# Designing against a barrel wall: one minibinder, residue by residue

Arginine is the odd one out at this site. Two of them sit among barrel strands otherwise made mostly of valine, alanine, glycine and phenylalanine, so a binder here faces a broad nonpolar surface with two positive charges. The target is an outer membrane protein with a beta-barrel domain from Aquabacterium; the sequence shown may be one domain of it. The binder is a 77-residue minibinder.

Target sequence: MMSVASAQLYLGGGMGQARLKLDCSDVVLCDKTDTGGKGYVGYQITPVLALEGTYFNFGKATRKGPGGSASLKSTAIGVGVAGRAEVYKRVTVVGRPGLVTVEAKGAVNAATLVGTSNSSTPQVYFGAAAEVALVKNVKGFAVAHFSKTELDGESGSVRLVTVGLQYGF

Starting binder sequence: LEALLERLKRGNPDFGERAEKRIKGKSPKEAMNAFFEAFWEYLDEVEDEDEEKYFFTILVALAQLFVLYIEAAEEAN

Predicted starting complex, target first:
Amino acid sequence: MMSVASAQLYLGGGMGQARLKLDCSDVVLCDKTDTGGKGYVGYQITPVLALEGTYFNFGKATRKGPGGSASLKSTAIGVGVAGRAEVYKRVTVVGRPGLVTVEAKGAVNAATLVGTSNSSTPQVYFGAAAEVALVKNVKGFAVAHFSKTELDGESGSVRLVTVGLQYGF
Amino acid sequence: LEALLERLKRGNPDFGERAEKRIKGKSPKEAMNAFFEAFWEYLDEVEDEDEEKYFFTILVALAQLFVLYIEAAEEAN
């Protein structure tokens, strides 16, 4: 806890595509993807190991059927560990296992029923990333994050792929 | 570049072939766009359970292509 002198803070963020894996077999219109993003801060403990706090925005998925429409908006906040290994000159891979609290907000809009529903569920996440050293203190990244969301007793996989920048202090 | 595409095709043949076709004969800037387009199309087609092991290969290839592009731009000017 008192080893601040050997540690480095970093801050990053990016945007990209979120995809919810939904069962669309009985619907007229199914929109599984939306724009999403992440923002995070990290604390580098060793050259390999860091702790991270992360915010995810998974966007909104929409499902329409004969009786009306439904939508699902998800966000998440979590903590995790980042492990880094340099694999090529200027290129580092990053594995990011962690835990999130996934919030889901559902809405139903039909002629006979309008309502909302919320959930907040603990989930695990895993991120697979590559980082590129651009200039001093700045890295670019691309990352794929995998997790799950739950609403009304049904769970689905979530994938968020982002590109962005990371700044190290 | 050729070594990068060969490694990508070995690790993920479906994506590697798709990316090579789109990149062939294009300028460096157009090649980056083509790679991203191939990547987004691939994302729409893949199933969850097999994706994680292939994503590291694709992301590393993207990062290496970006490094090559940056280094070429710095050398030219």

Structures and contacts here are models, and computation, not experiment, decides whether a change is said to strengthen, weaken or preserve binding. The starting design has no reliable modelled placement on the target. Each variant is built on the current lead and compared with it.

## Trp40Asn/Glu51Arg/Val67Ile

This variant changes Trp40 in helix 3, Glu51 in the loop before helix 4, and Val67 in helix 4. Predicted affinity decreases, and the starting design remains the current lead. Neither version is placed reliably, so no contact can explain the drop. Asn40 does give up a large aromatic surface, which may matter against a nonpolar wall, but the three substitutions are not separated.

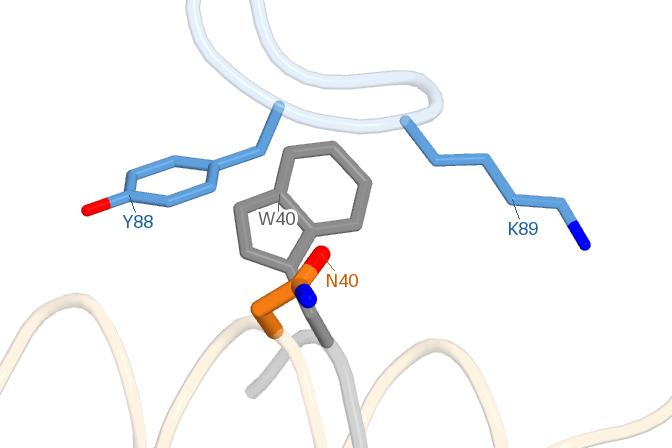
Close-up of Trp40Asn with target Tyr88 and Lys89, the old binder laid onto the new pose; old side chain gray, new one orange, target residues blue. Throughout, dashed lines are the polar contacts of just the one model drawn; the text counts only contacts that most of the models share.

## Asp50Ile

A single loop substitution replaces a negative charge with a nonpolar side chain. Predicted affinity is essentially unchanged, so the lead stays as it was. With no trustworthy pose before or after, the model cannot say what either side chain would touch.

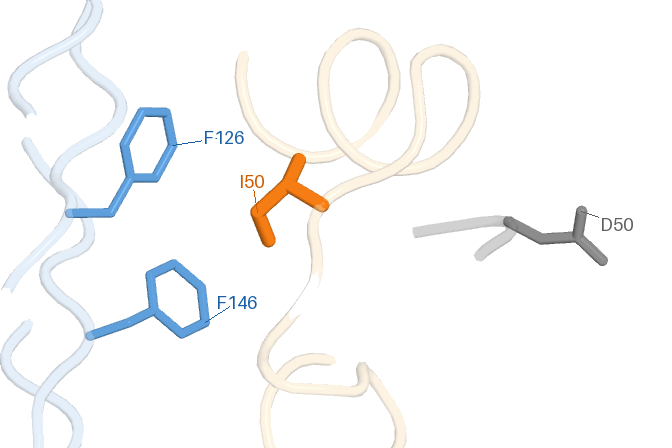
Close-up of Asp50Ile with target Phe126 and Phe146, the old binder laid onto the new pose.

## Glu51Asp/Phe55Ala/Phe56Ala

Glu51Asp keeps the loop's charge, while the other two substitutions strip adjacent aromatics from the start of helix 4. Predicted affinity holds level, and the lead is kept. Losing two phenylalanines might be expected to cost something, but without a dependable pose there is no sign that either was in use.

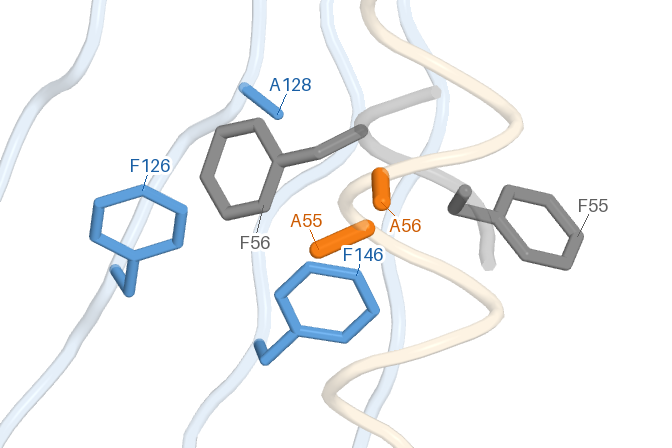
Close-up of Phe55Ala and Phe56Ala with target Phe126, Ala128 and Phe146, the old binder laid onto the new pose.

## Phe36Tyr/Ala38Leu/Phe56Tyr/Gln64Glu

Two phenylalanines become tyrosines, at 36 in helix 3 and 56 in helix 4, alongside Ala38Leu and Gln64Glu. Predicted affinity increases greatly, and this variant becomes the current lead, now with a confident pose. The Tyr36 side chain hydrogen-bonds the backbone of target Gln17 and Val161 and packs against both residues. Tyr56 rests on Val93 and Ala128 and hydrogen-bonds the backbone of Val94. Leu38 has no lasting target contact, and Glu64 only grazes Val91 and Val132. A likely reason is that tyrosine adds hydrogen bonding to aromatic packing, though the four substitutions arrive together.

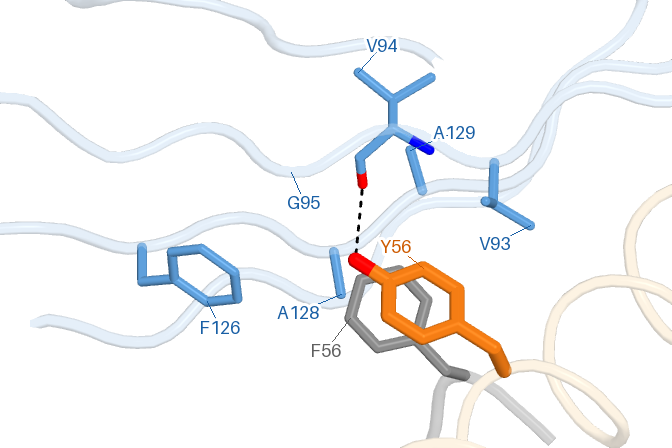
Close-up of Phe56Tyr with target Val93, Val94, Gly95, Phe126, Ala128 and Ala129.

## Phe39His/Asp44Tyr/Leu62Met/Phe66Ala

All four positions touch the target in the lead. Phe39 packs against Ala144 and Val161, Leu62 against Ala142 and Val163, and Phe66 against Val163 and Gly164, while Asp44 forms salt bridges with Arg19 and Arg159. Predicted affinity decreases sharply, and the lead is retained. The variant has no reliable pose. Tyr44 cannot replace aspartate's negative charge opposite two arginines, which probably contributes, but the nonpolar changes may matter as much.

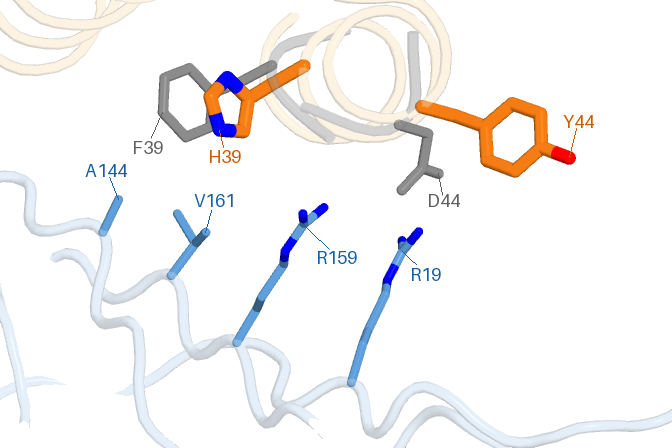
Close-up of Asp44Tyr and Phe39His with target Arg19, Ala144, Arg159 and Val161, the variant laid onto the earlier design's pose.

## Glu37Asn/Leu59Gln/Leu62Val

One substitution falls in helix 3 and two in the middle of helix 4. Predicted affinity decreases by a wide margin, leaving the lead in place. Asn37 loses Glu37's hydrogen bond to target Gln17. Leu59 had packed against Ala128, Ala129, Ala142 and Val143; Gln59 instead touches Val93 and Ala128 and hydrogen-bonds the backbone of Ala129. Val62 swaps Val163 for Ala129 while keeping Ala142. The binder also shifts, gaining contacts from Ala3 and Leu4 to target Tyr88 but losing Tyr36's hydrogen bonds. Polar Gln59 may suit this nonpolar patch poorly, although the shift blurs the cause.

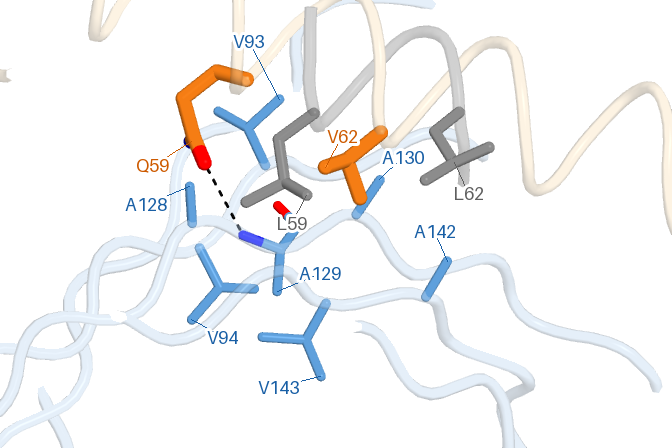
Close-up of Leu59Gln and Leu62Val with target Val93, Val94, Ala128, Ala129, Ala130, Ala142 and Val143, the old binder laid onto the new pose.

## Phe55Glu/Val60Pro/Ala63Met/Phe66Leu

Four helix 4 positions change at once. Predicted affinity decreases, and the lead is unchanged. Glu55 loses the packing of Phe55 on Ala128, Ala144 and Phe146, and Pro60 loses Val60's contacts with Val91 and Ala130. Met63 and Leu66 do find nonpolar neighbours, and binder Glu47 gains a salt bridge with Arg159. Yet the pose moves, and Tyr56 gives up Val93, Val94 and Ala128. Proline usually disrupts a helix, a plausible contributor here.

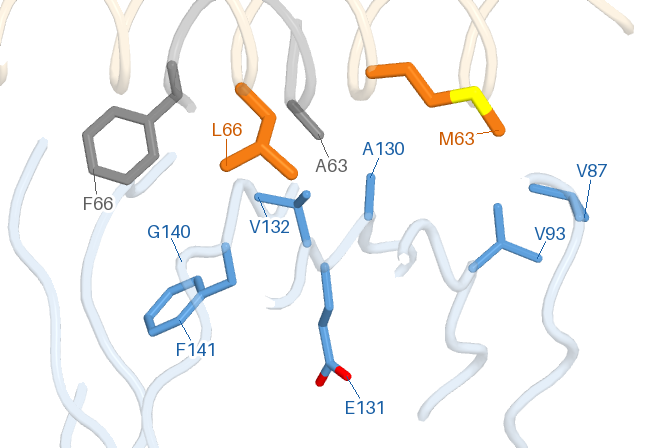
Close-up of Phe66Leu and Ala63Met with target Val87, Val93, Ala130, Glu131, Val132, Gly140 and Phe141, the old binder laid onto the new pose.

## Glu37Asp/Leu59Phe/Leu62Ile/Val67Ile

These substitutions mostly preserve character: acid for acid, nonpolar for nonpolar. Predicted affinity nevertheless decreases markedly, so the lead carries on. The reliable pose disappears, and with it Glu37's bond to Gln17, the packing of Leu59 and Leu62, and Val67's contacts with Val132 and Gly140. The bulk of Phe59 may be hard to accommodate, but no contact singles it out.

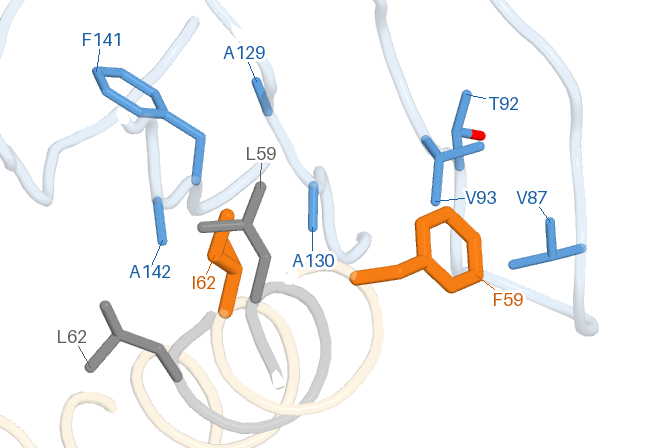
Close-up of Leu59Phe and Leu62Ile with target Val87, Thr92, Val93, Ala129, Ala130, Phe141 and Ala142, the variant laid onto the earlier design's pose.

## Trp40Gln/Tyr56Ala/Leu59Val

Two aromatics are removed and one leucine is trimmed. Predicted affinity decreases heavily, and the lead stands. Trp40 had covered Gln17, Arg19, Arg159 and Val161; Gln40 holds none of them. Ala56 keeps only a light touch on Ala128 and lacks tyrosine's hydrogen bond to the Val94 backbone. Val59 still packs against Ala129, Ala130 and Ala142. In the shifted pose, Leu43 and Asp44 gain contacts with Gln17, while Tyr36 loses its hydrogen bonds. The loss of aromatic surface is a reasonable explanation, shared between two positions.

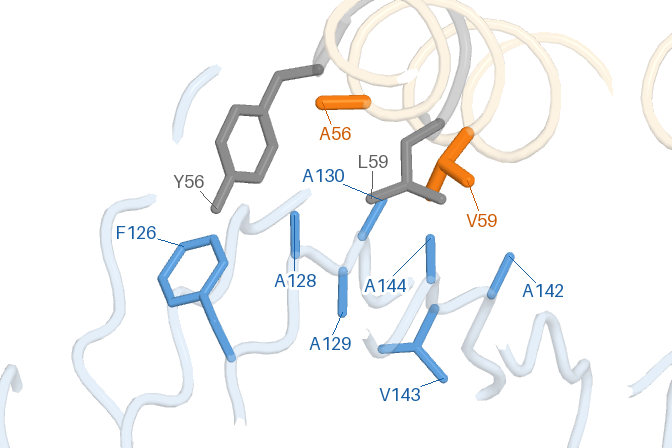
Close-up of Leu59Val and Tyr56Ala with target Phe126, Ala128, Ala129, Ala130, Ala142, Val143 and Ala144.

## Glu37His/Leu59Ala/Ala63Leu/Glu64Pro

This set shrinks position 59, enlarges 63, and places a proline at 64, all in helix 4, with Glu37His in helix 3. Predicted affinity decreases strongly; the lead does not change. No reliable pose remains. In the lead, Ala63 packs against Ala130, Phe141 and Ala142. The proline may disturb helix 4, but the other changes could also contribute.

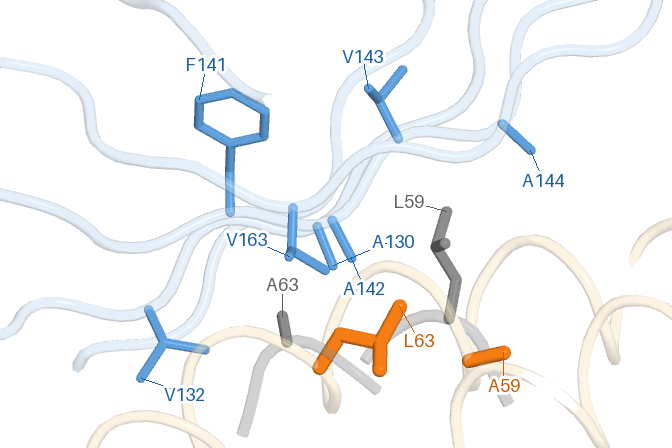
Close-up of Leu59Ala and Ala63Leu with target Ala130, Val132, Phe141, Ala142, Val143, Ala144 and Val163, the variant laid onto the earlier design's pose.

## Phe55Tyr

One helix 4 substitution is tested alone. Predicted affinity decreases, and the lead keeps Phe55. Tyr55 still packs against Ala144 and Phe146 and gains both packing and a hydrogen bond with target Arg159, but it leaves Ala128. The pose shifts, and Tyr36 loses its hydrogen bonds to the backbone of Gln17 and Val161. The new polar contact probably does not repay those losses.

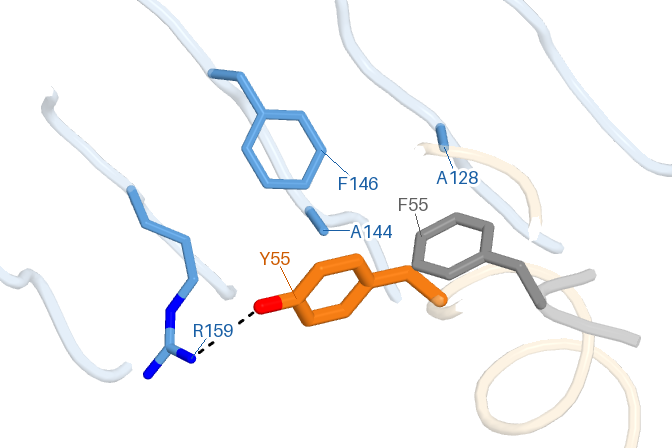
Close-up of Phe55Tyr with target Ala128, Ala144, Phe146 and Arg159.

## Asp50Ile, on the current lead

The loop substitution returns, now on a binder with a confident pose. Predicted affinity increases, and Ile50 is carried forward in the new lead. Asp50 had no lasting contact; Ile50 lightly touches target Phe146. A nonpolar side chain plausibly suits that aromatic neighbour better than a charge, although so small a contact may not be the whole explanation.

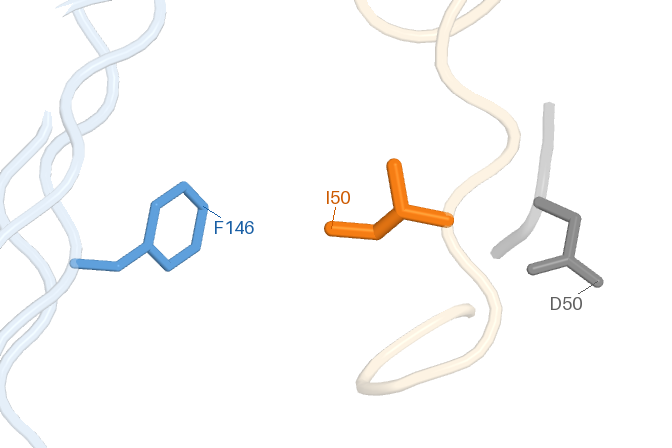
Close-up of Asp50Ile with target Phe146, the old binder laid onto the new pose.

## Met32Phe/Glu52Phe/Phe55Ile

Phenylalanine enters at 32 in helix 3 and 52 in helix 4, and leaves at 55. Predicted affinity increases, and all three substitutions join the lead. Phe32 keeps Met32's packing on Val163. Phe52 packs against Phe126, Ala128 and Phe146, where Glu52 had held nothing, while Ile55 retains only slight contact with Ala128. Asp48 gains a salt bridge with Arg159, and Glu37 loses its hydrogen bond to Gln17. The new aromatic contact at 52 is a likely contributor, not an isolated one.

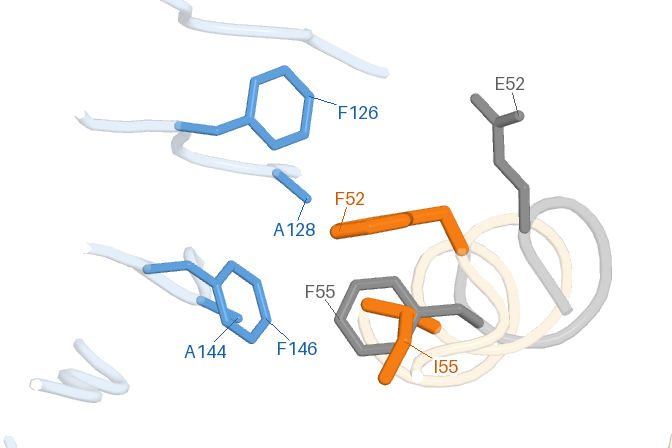
Close-up of Phe55Ile and Glu52Phe with target Phe126, Ala128, Ala144 and Phe146.

## Asp48Trp/Tyr56Leu/Leu59Ile/Val67Leu

A loop acid becomes tryptophan, and three helix 4 side chains change. Predicted affinity decreases, so the lead is kept. Trp48 packs against Phe126 and Phe146 but forfeits the salt bridge with Arg159, and Ile50 and Phe52 lose contacts with Phe146. Leu56 holds only Ala128, without tyrosine's hydrogen bond. Ile59 and Leu67 stay well packed. Lost polar pairing is the likeliest reason, at 48, 56 or both.

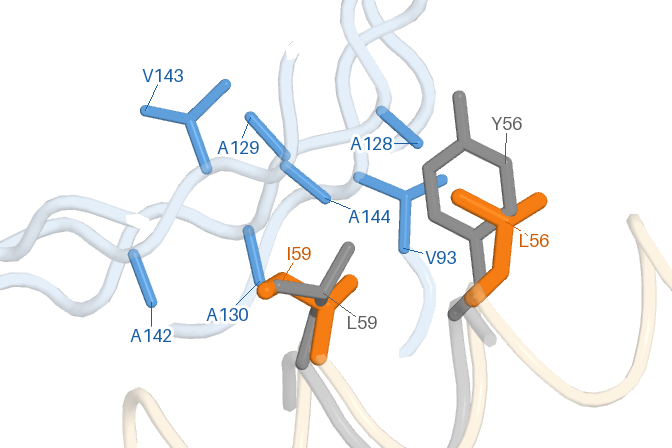
Close-up of Leu59Ile and Tyr56Leu with target Val93, Ala128, Ala129, Ala130, Ala142, Val143 and Ala144.

## Arg7Trp/Tyr36Asn/Phe66Gln

The changes fall in helices 1, 3 and 4. Predicted affinity decreases severely, and the lead survives. Trp7 keeps Arg7's packing on target Tyr88 and adds a hydrogen bond. Gln66 hydrogen-bonds the backbone of Phe141 and Gly164 and still packs against Val163. Asn36, however, only brushes Val161, and Asp48's salt bridge disappears. Asparagine's smaller, nonaromatic side chain may explain much of the loss, but Gln66 cannot be cleared.

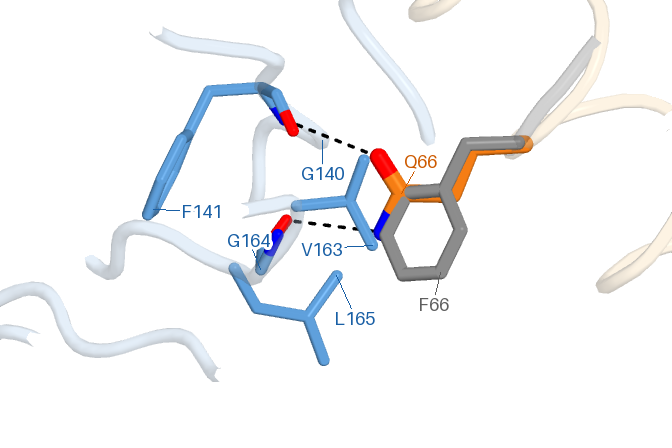
Close-up of Phe66Gln with target Gly140, Phe141, Val163, Gly164 and Leu165.

## Leu1Met/Glu37Gln/Leu59Thr/Glu74Ala

Two substitutions lie near the chain ends, one in helix 3 and one in the middle of helix 4. Predicted affinity increases, and the whole set enters the lead. Met1, Gln37 and Ala74 have no lasting target contact. Thr59 packs against Ala129 and Ala142, fewer neighbours than Leu59 had. Ile55 gains Phe146 and Ala63 gains Ala142, while Phe52 and Tyr56 each lose an alanine contact. These mixed changes do not clearly explain the gain.

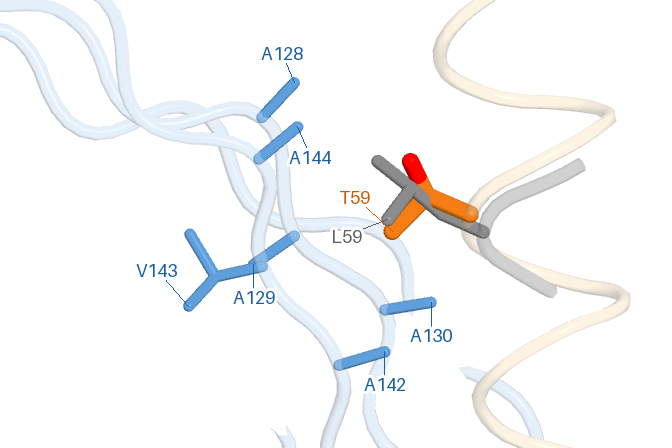
Close-up of Leu59Thr with target Ala128, Ala129, Ala130, Ala142, Val143 and Ala144.

## The final lead

This last variant is the overall best, with a confident modelled interface and a predicted affinity far above the starting design's.

Final binder sequence: MEALLERLKRGNPDFGERAEKRIKGKSPKEAFNAFYQLFWEYLDEVEDEIEFKYIYTITVALAELFVLYIEAAAEAN

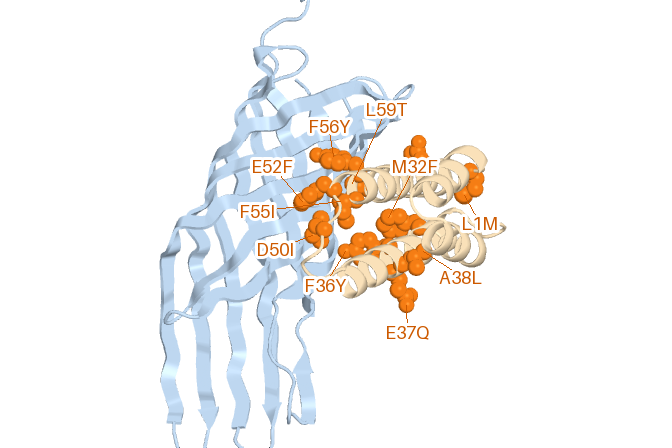
The whole final complex, target pale blue and binder pale orange, with side chains that differ from the start shown as orange spheres.

## What this target wants from a binder

The predictions favor two helices, 3 and 4, covering the nonpolar strands, with polar groups at a few chosen points. Tyrosine at 36 and 56 combines packing with side-chain hydrogen bonds to the target's backbone. Every replacement tried at either position in a confidently placed lead accompanies a loss, always alongside other edits.

Acids at 44 and 48 suit Arg19 and Arg159, and Trp40 covers the same region. Nonpolar side chains are favored at 39, 62 and 66, and also at 50 and 52, near Phe146. Of these, only Ile50 is supported by a substitution tested alone, and its benefit appears only once the binder has a confident pose.

Position 55 favors a nonpolar side chain: tyrosine alone lowers predicted affinity, glutamate falls within a losing set, and isoleucine within a winning one. Position 59 is less clear. Threonine arrives with a gain, while glutamine, phenylalanine, valine, alanine and isoleucine all arrive with losses, each in company.

The predictions advise against proline at 60 or 64 within helix 4, larger side chains in place of Ala63, and giving up the acids that face the arginines. These cautions rest on combined edits, so they are good first guesses rather than settled rules.